Nanobody variants against Rhodopseudomonas palustris ClpS 1

The target was ATP-dependent Clp protease adapter protein ClpS 1 from Rhodopseudomonas palustris.

Target sequence: MSNIDLKPKTKAKAKIKVERPKLHKVILVNDDYTPREFVVSVLKGEFRMTEDQATKVMLTAHQRGVCVVGVFTKDVAETKATRATDAGRAKGYPLLFTTEPEE

Starting nanobody, numbered sequentially along the chain: EVQLVESGGGLVQPGGSLTLSCAASGFAFRPYAMAWYRQAPGKKRELVAGIRKDGKTKYMDSVKGRFTISRDNAKNSVYLQMNSLRAEDTAVYYCARLIPHVDFSEDEVTSWGQGTLVTVSS

Predicted starting complex, target first:
């Protein structure tokens, strides 16, 4: 009886290398009513920016009308944008964060 | 996916009218400025008309009084009503999204449509 080679066939667990989740931008939309300090506080709290980073984002949004705040997976981007927008709404401000695909 | 889809182009006689439409999707439409640009064969692309989020408009001189840009935020759409068309209006017309604080220079365009051809010919 011949010997059988029992060397295991490693099914290379294919690392799921394929598709990273499609990333989405979170975008701060400027308005003329939300206090600058409040915008900075939301950027620091929700998006974990330093004071300097948050100030630059706030000023860019003021100058250009919008500024990208960060890039996240779709669900995270939507959650963060909603929470940041709701923080302003809770204070009566028209603060708006939106999302869109990064491409 | 951010998309701008133009429609309404075609062949029209001089003096005729057309309405171009641009349907936007994949982004929050209301905050952005929108515009129509055109490019005739062998020419540079040029601004035709722009509209800000608050409805304020800008027109190139040669189309003032003949063309009207409008937007419908509920339908995420931009329109260009073109009246009294002339042969020199023949071009591919592009819908464009721009940053909200604009003077409508082409560097402020963040997204382009694929274009719709308008031919004004006898």
């Amino acid at each position: 009886m011949s010997n059988i080679d029992l060397k295991p066939k490693t099914k290379a667990k294919a690392k799921i290398k394929v598709e990273r989740p499609k990333l989405h931008k979170v975008i701060l939309v400027n308005d003329d009513y939300t206090p600058r300090e409040f915008v900075v506080s939301v950027l620091k709290g929700e998006f974990r920016m330093t004071e300097d980073q948050a100030t630059k984002v706030m000023l860019t949004a003021h100058q250009r009308g919008v500024c990208v705040v960060g890039v996240f997976t779709k669900d995270v981007a939507e959650t963060k944008a909603t929470r940041a927008t709701d923080a302003g709404r809770a204070k009566g401000y028209p603060l708006l964060f939106t999302t869109e695909p990064e491409e | 996916e951010v998309q701008l889809v133009e429609s309404g182009g075609g062949l029209v006689q001089p003096g005729g009218s057309l309405t171009l439409s641009c349907a936007a999707s994949g982004f929050a439409f209301r905050p952005y400025a929108m515009a129509w640009y055109r490019q005739a064969p062998g020419k540079k692309r040029e601004l035709v008309a722009g509209i800000r989020k608050d409805g304020k408009t800008k027109y190139m001189d040669s189309v003032k009084g003949r063309f009207t840009i409008s937007r419908d935020n509920a339908k995420n759409s931009v329109y260009l009503q073109m009246n009294s068309l002339r042969a020199e209006d023949t071009a591919v017309y592009y819908c464009a999204r721009l940053i909200p604080h604009v003077d409508f220079s082409e560097d402020e365009v963040t997204s382009w449509g694929q274009g719709t051809l308008v031919t004004v010919s006898s």

Every structure and binding outcome described here came from prediction, and nothing was measured.

P100K, in the nanobody's CDR3, was predicted to destabilize the complex severely. Pro100 had rested against target Gly65 and Val66, and with lysine there the model could not place the binder reliably. A compact ring that restricts the backbone probably suited this small nonpolar patch better than a long, charged chain did. The starting sequence remained the working design.

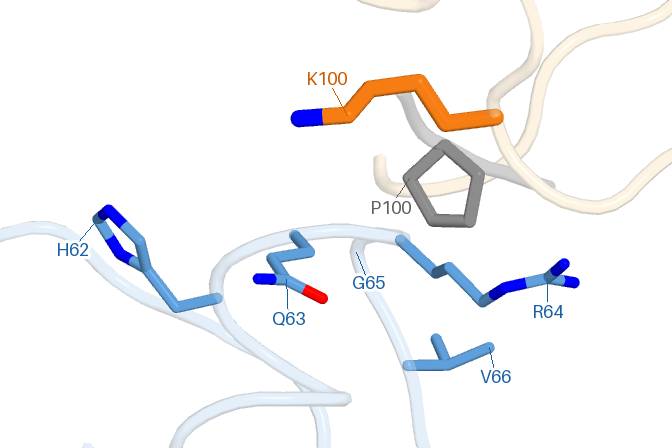
P100K beside target Gly65 and Val66, with the old side chain in gray, the new one in orange and target residues in blue. Throughout, dashed lines are the polar contacts of just the one model drawn; the text goes by what most predictions agree on, which may be fewer bonds.

F27K, in CDR1, also brought a large predicted loss. Phe27 had lain against target Glu100, but offering that acidic residue a positive partner yielded no dependable binding arrangement. The phenyl ring may have mattered for its shape or for supporting CDR1.

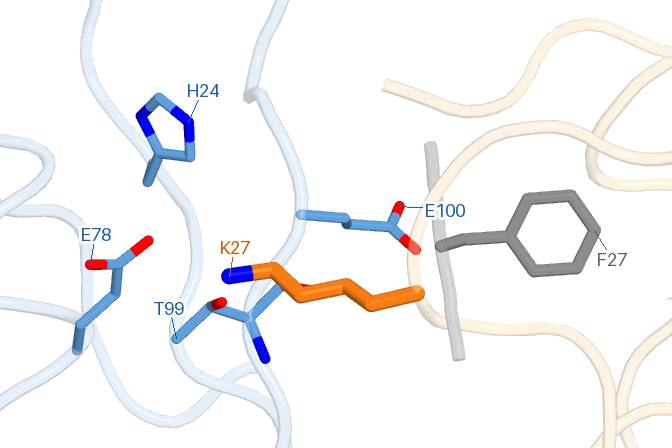
F27K overlaid on the earlier design's pose, near target Thr99 and Glu100.

With D103P, predicted affinity was essentially unchanged. Neither aspartate nor proline at this CDR3 position kept a consistent contact with the target, which probably explained the tolerance. The mutation was not adopted at this step.

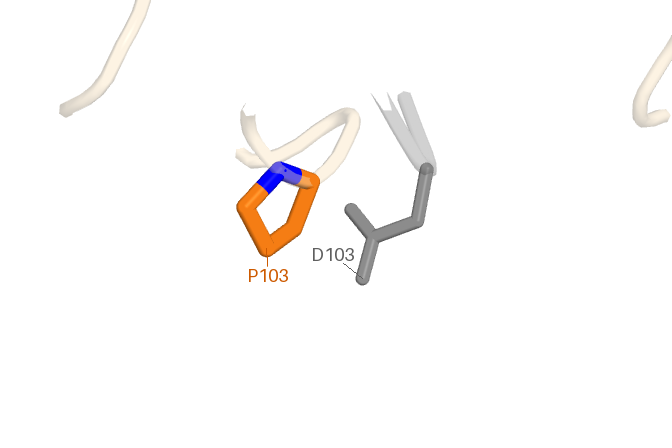
D103P in the binder, with no target residue close enough to be drawn.

H101L made the nanobody much less likely to bind, by the model. His101 in CDR3 had hydrogen-bonded to the backbone of target His62, Gln63 and Gly65, formed a main-chain hydrogen bond with Arg64, and pressed against Arg64 and Gly65. Leucine kept only the packing against Arg64. This stretch, where a target helix gives way to a loop, appeared to need a polar side chain that could engage its backbone.

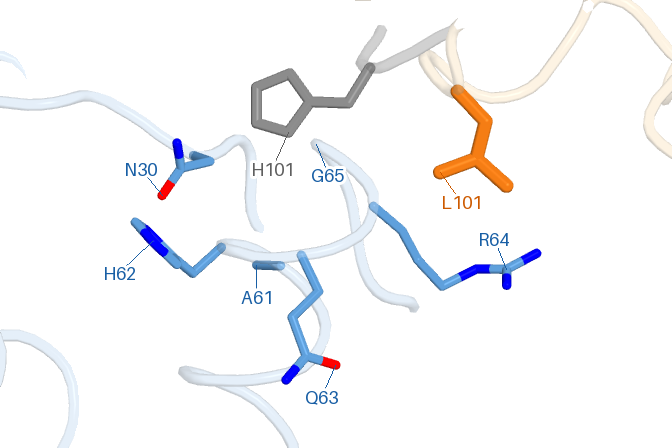
H101L alongside target His62, Gln63, Arg64 and Gly65.

The combination F27L/P100N/H101L was predicted to be very damaging. It replaced the residues facing target Glu100 and the stretch from His62 to Val66, and no trustworthy complex emerged. H101L had been costly by itself, so the effects of the other two mutations could not be read from this variant.

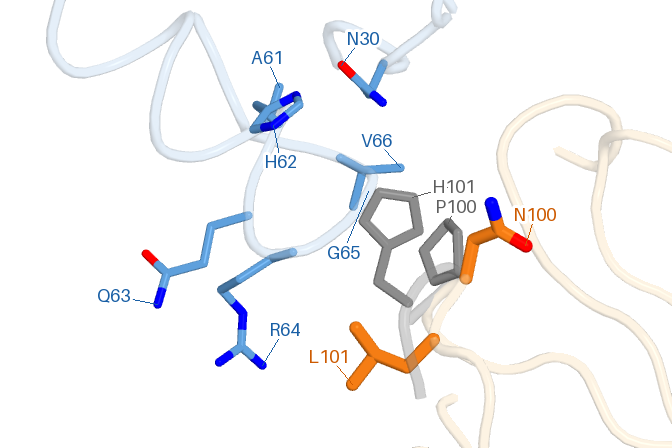
H101L and P100N with target residues His62 through Val66.

H101K increased predicted affinity and entered the working design. Lys101 retained the hydrogen bond to the backbone of target His62 and the main-chain bond with Arg64, and it lay along Gln63 and Arg64. Histidine's bonds to the Gln63 and Gly65 backbone were gone, so the contacts alone did not explain the gain. Possibly the flexible, positively charged donor suited the carbonyl oxygens at the helix end better.

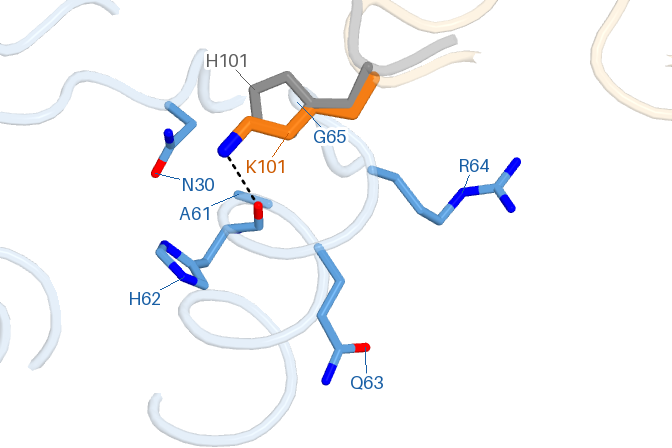
H101K next to target His62, Gln63, Arg64 and Gly65.

Predicted affinity fell sharply with G26F/I99Y/P100D. In CDR1, Phe26 met target Pro101, which glycine had only grazed. In CDR3, Tyr99 kept isoleucine's contact with target Arg64 and added Val66, which binder Pro31 now also reached. Asp100, however, gave up proline's seat on target Gly65 and Val66 and merely brushed Arg64, while binder Lys101 lost its hydrogen bonds and its contact with Gln63. The added packing seemed unable to offset the disturbance in CDR3, although no single mutation could be blamed.

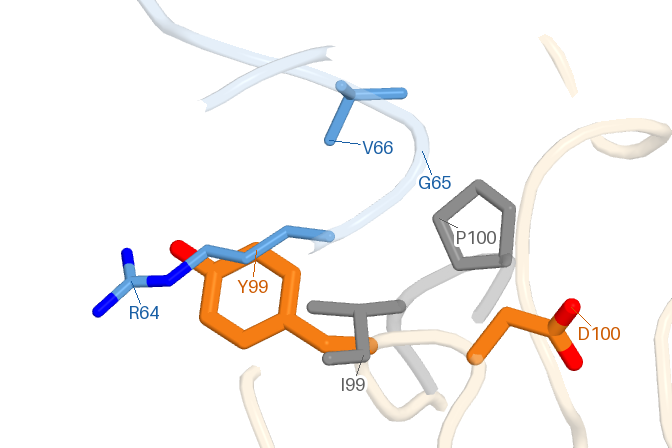
I99Y and P100D facing target Arg64, Gly65 and Val66.

A28K/Y32V/R97K was predicted to destabilize the complex strongly. In CDR1, Ala28 had touched target Thr98 and Tyr32 had covered Val66, while Arg97 in CDR3 had formed a salt bridge with target Glu100. The variant had no reliable placement, even though Lys97 preserved the positive charge. Crowding at position 28, lost bulk at 32 and altered reach at 97 were all plausible contributors.

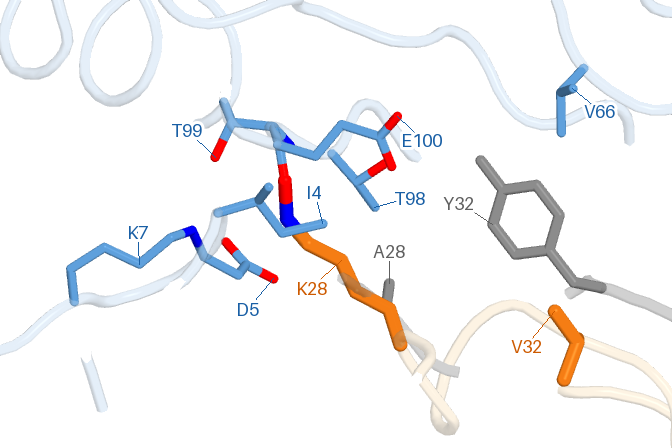
A28K and Y32V with target residues including Val66, Thr98 and Glu100.

K101M gave a predicted loss. Methionine still lay against target Gln63 and Arg64 and kept the main-chain bond with Arg64, but lysine's hydrogen bond to the His62 backbone disappeared. A long, unbranched side chain apparently supplied the packing, while the charged tip added something that methionine could not. Lys101 stayed.

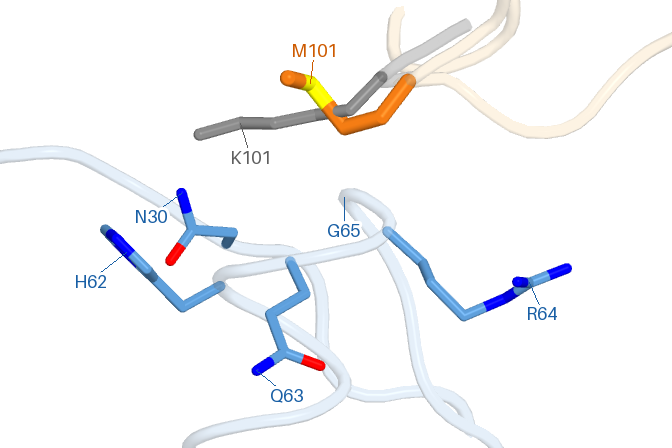
K101M near target His62, Gln63 and Arg64.

By the model, G26R/F27M/Y32K was far less likely to bind. Gly26 had skimmed target Glu100 and Pro101, Phe27 had leaned on Glu100, and Tyr32 had contacted Val66. After the mutations, the binder's position was too uncertain to assign contacts. Removing both aromatic rings was a plausible cause, though it could not be separated from the added charge or the loss of glycine.

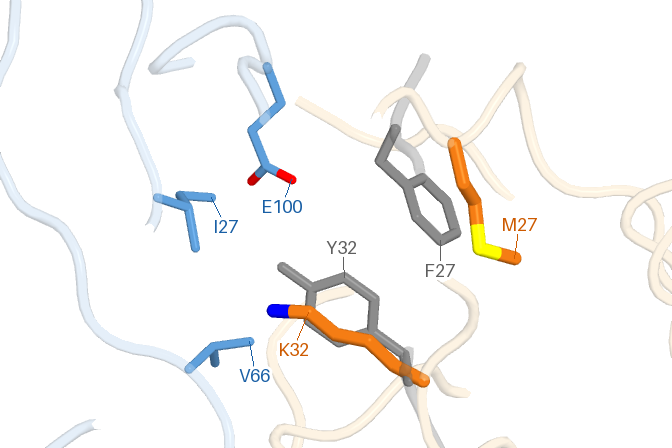
Y32K and F27M overlaid on the earlier design's pose, with target Ile27, Val66 and Glu100.

I99P was predicted to be advantageous and was carried forward. Ile99 had packed against target Arg64, whereas proline made only glancing contact with Arg64 and Val66. New interactions appeared farther along CDR3, where Val102 settled against target Arg64 and Glu108 formed a salt bridge with it. Proline may have shaped the loop, or made room, so that these residues could engage the arginine.

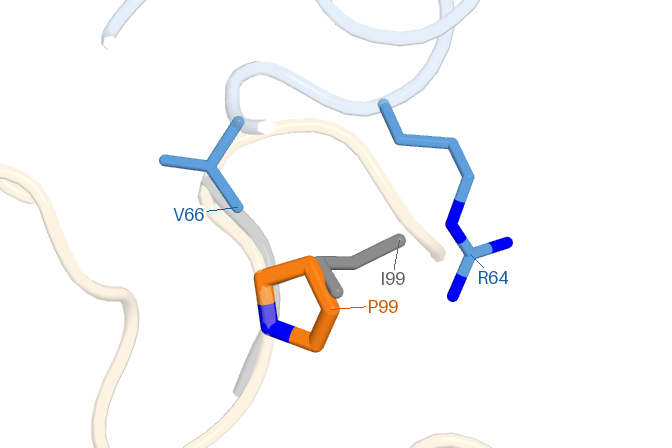
I99P beside target Arg64 and Val66.

A large predicted loss followed L98F. Neither side chain at this CDR3 position touched the target consistently, yet binder Tyr32 lost its contact with target Val66, and Lys101 no longer rested on Gln63 or Gly65. The effect seemed indirect, with the larger ring perhaps displacing the binding loops.

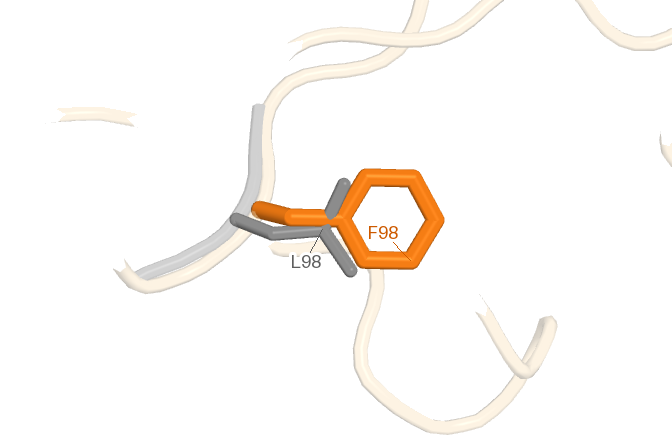
L98F in the binder, with no target residue near enough to be shown.

R97S was predicted to be severely damaging. Serine had neither the length nor the charge to reproduce the salt bridge from binder Arg97 to target Glu100, and the model found no convincing way to dock the variant. As a single mutation, it suggested that this charge pair helped to anchor the interface.

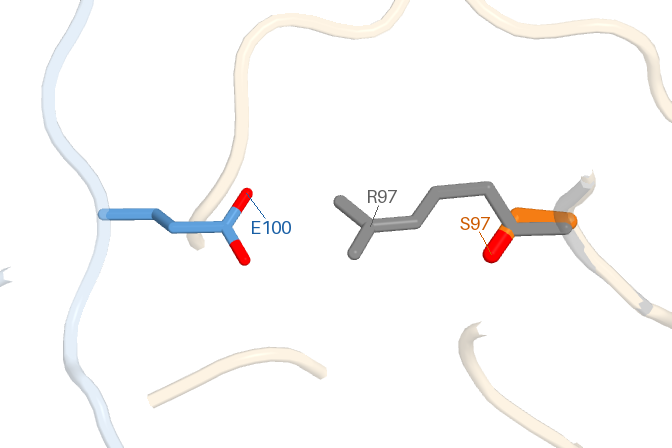
R97S overlaid on the earlier design's pose, opposite target Glu100.

F27Y decreased predicted affinity greatly. Tyrosine lay against target Glu100 as phenylalanine had, so the contacts did not account for the result. The added hydroxyl may have been hard to accommodate in the space around the ring, and the working design kept Phe27.

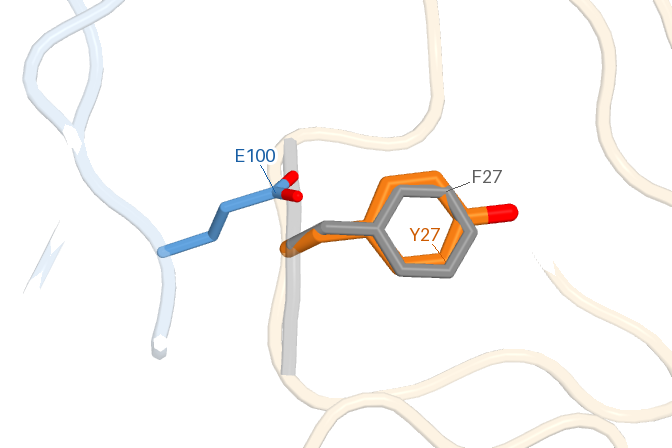
F27Y next to target Glu100.

P31V/Y32W/D103P was predicted to stabilize the complex and became the working design. In CDR1, Val31 took over proline's contact with target Val29, and Trp32 took over tyrosine's with Val66. Binder position 103 still had no lasting target contact. Since D103P alone had been neutral in the starting design, a better fit of CDR1 to these nonpolar strand residues was the likelier explanation, but neither CDR1 mutation was tested separately.

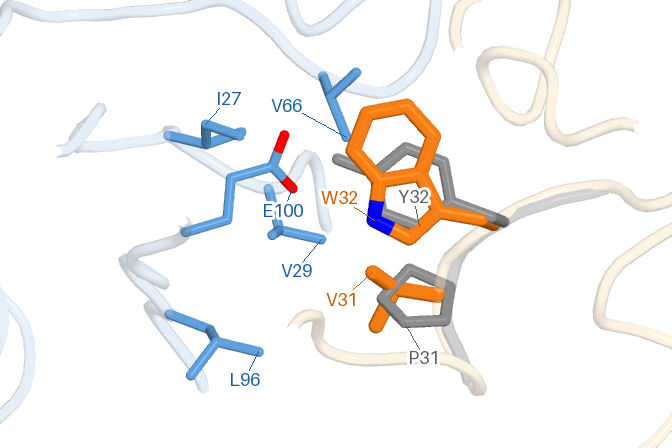
Y32W and P31V with target Ile27, Val29, Val66 and Leu96.

For P99Y/K101Q/V102W, predicted affinity decreased. Tyr99 hydrogen-bonded to target Arg64 and packed against Arg64 and Val66, which proline had scarcely reached. Gln101 lay against target Gln63 and Arg64 and kept the main-chain bond, but lacked lysine's bond to the His62 backbone and its contact with Gly65. Trp102 lost valine's hold on Arg64. Those losses may have outweighed the tyrosine contacts, though the individual effects were unresolved, and the variant was set aside.

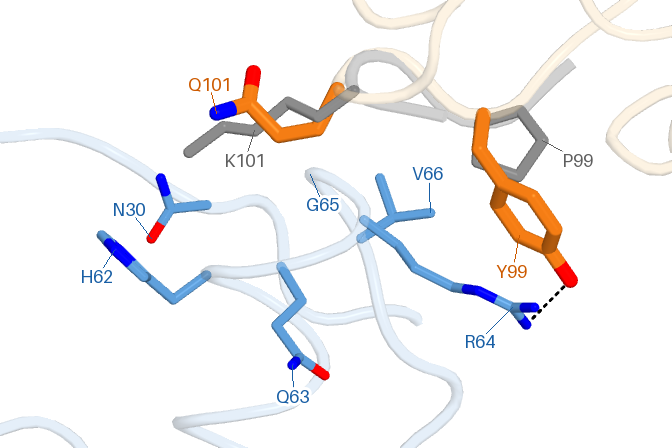
K101Q and P99Y alongside target residues His62 through Val66.

The best design overall carried P31V/Y32W/I99P/H101K/D103P. The model rated it far more likely to bind than the start and predicted its interface with confidence.

Final sequence: EVQLVESGGGLVQPGGSLTLSCAASGFAFRVWAMAWYRQAPGKKRELVAGIRKDGKTKYMDSVKGRFTISRDNAKNSVYLQMNSLRAEDTAVYYCARLPPKVPFSEDEVTSWGQGTLVTVSS

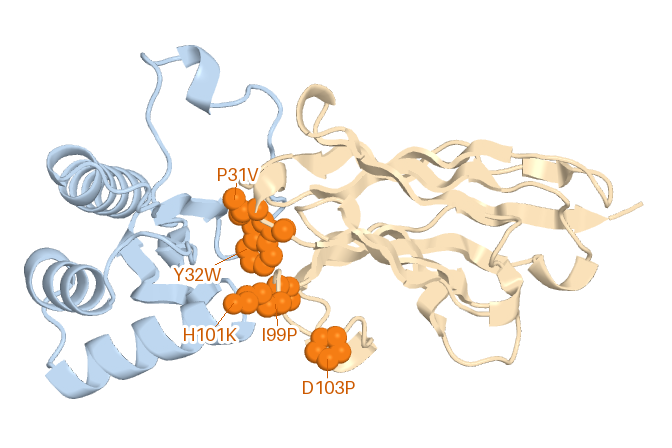
The whole final complex, with the target in pale blue, the binder in pale orange and the side chains that differ from the start as orange spheres.

On the target's strands, the predictions favored a salt bridge flanked by nonpolar packing. Target Glu100 paired with binder Arg97 and was contacted by Phe27 and framework Val2, while binder Ala28 sat on target Thr98. Target Val29 and Val66 were best served by valine at binder position 31 and tryptophan at 32, taken together.

Around the target's helix end, the predictions favored prolines at binder positions 99 and 100, followed by a long, positively charged hydrogen-bond donor, Lys101, reaching the backbone of target His62. Binder Val102 and Glu108 gave target Arg64 a nonpolar neighbor and an acidic partner, while position 103 accepted either aspartate or proline. In the binder, the predictions argued against replacing Arg97, exchanging Phe27 even for tyrosine, putting charge at 100, using a nonpolar side chain at 101, or enlarging Leu98 to an aromatic ring.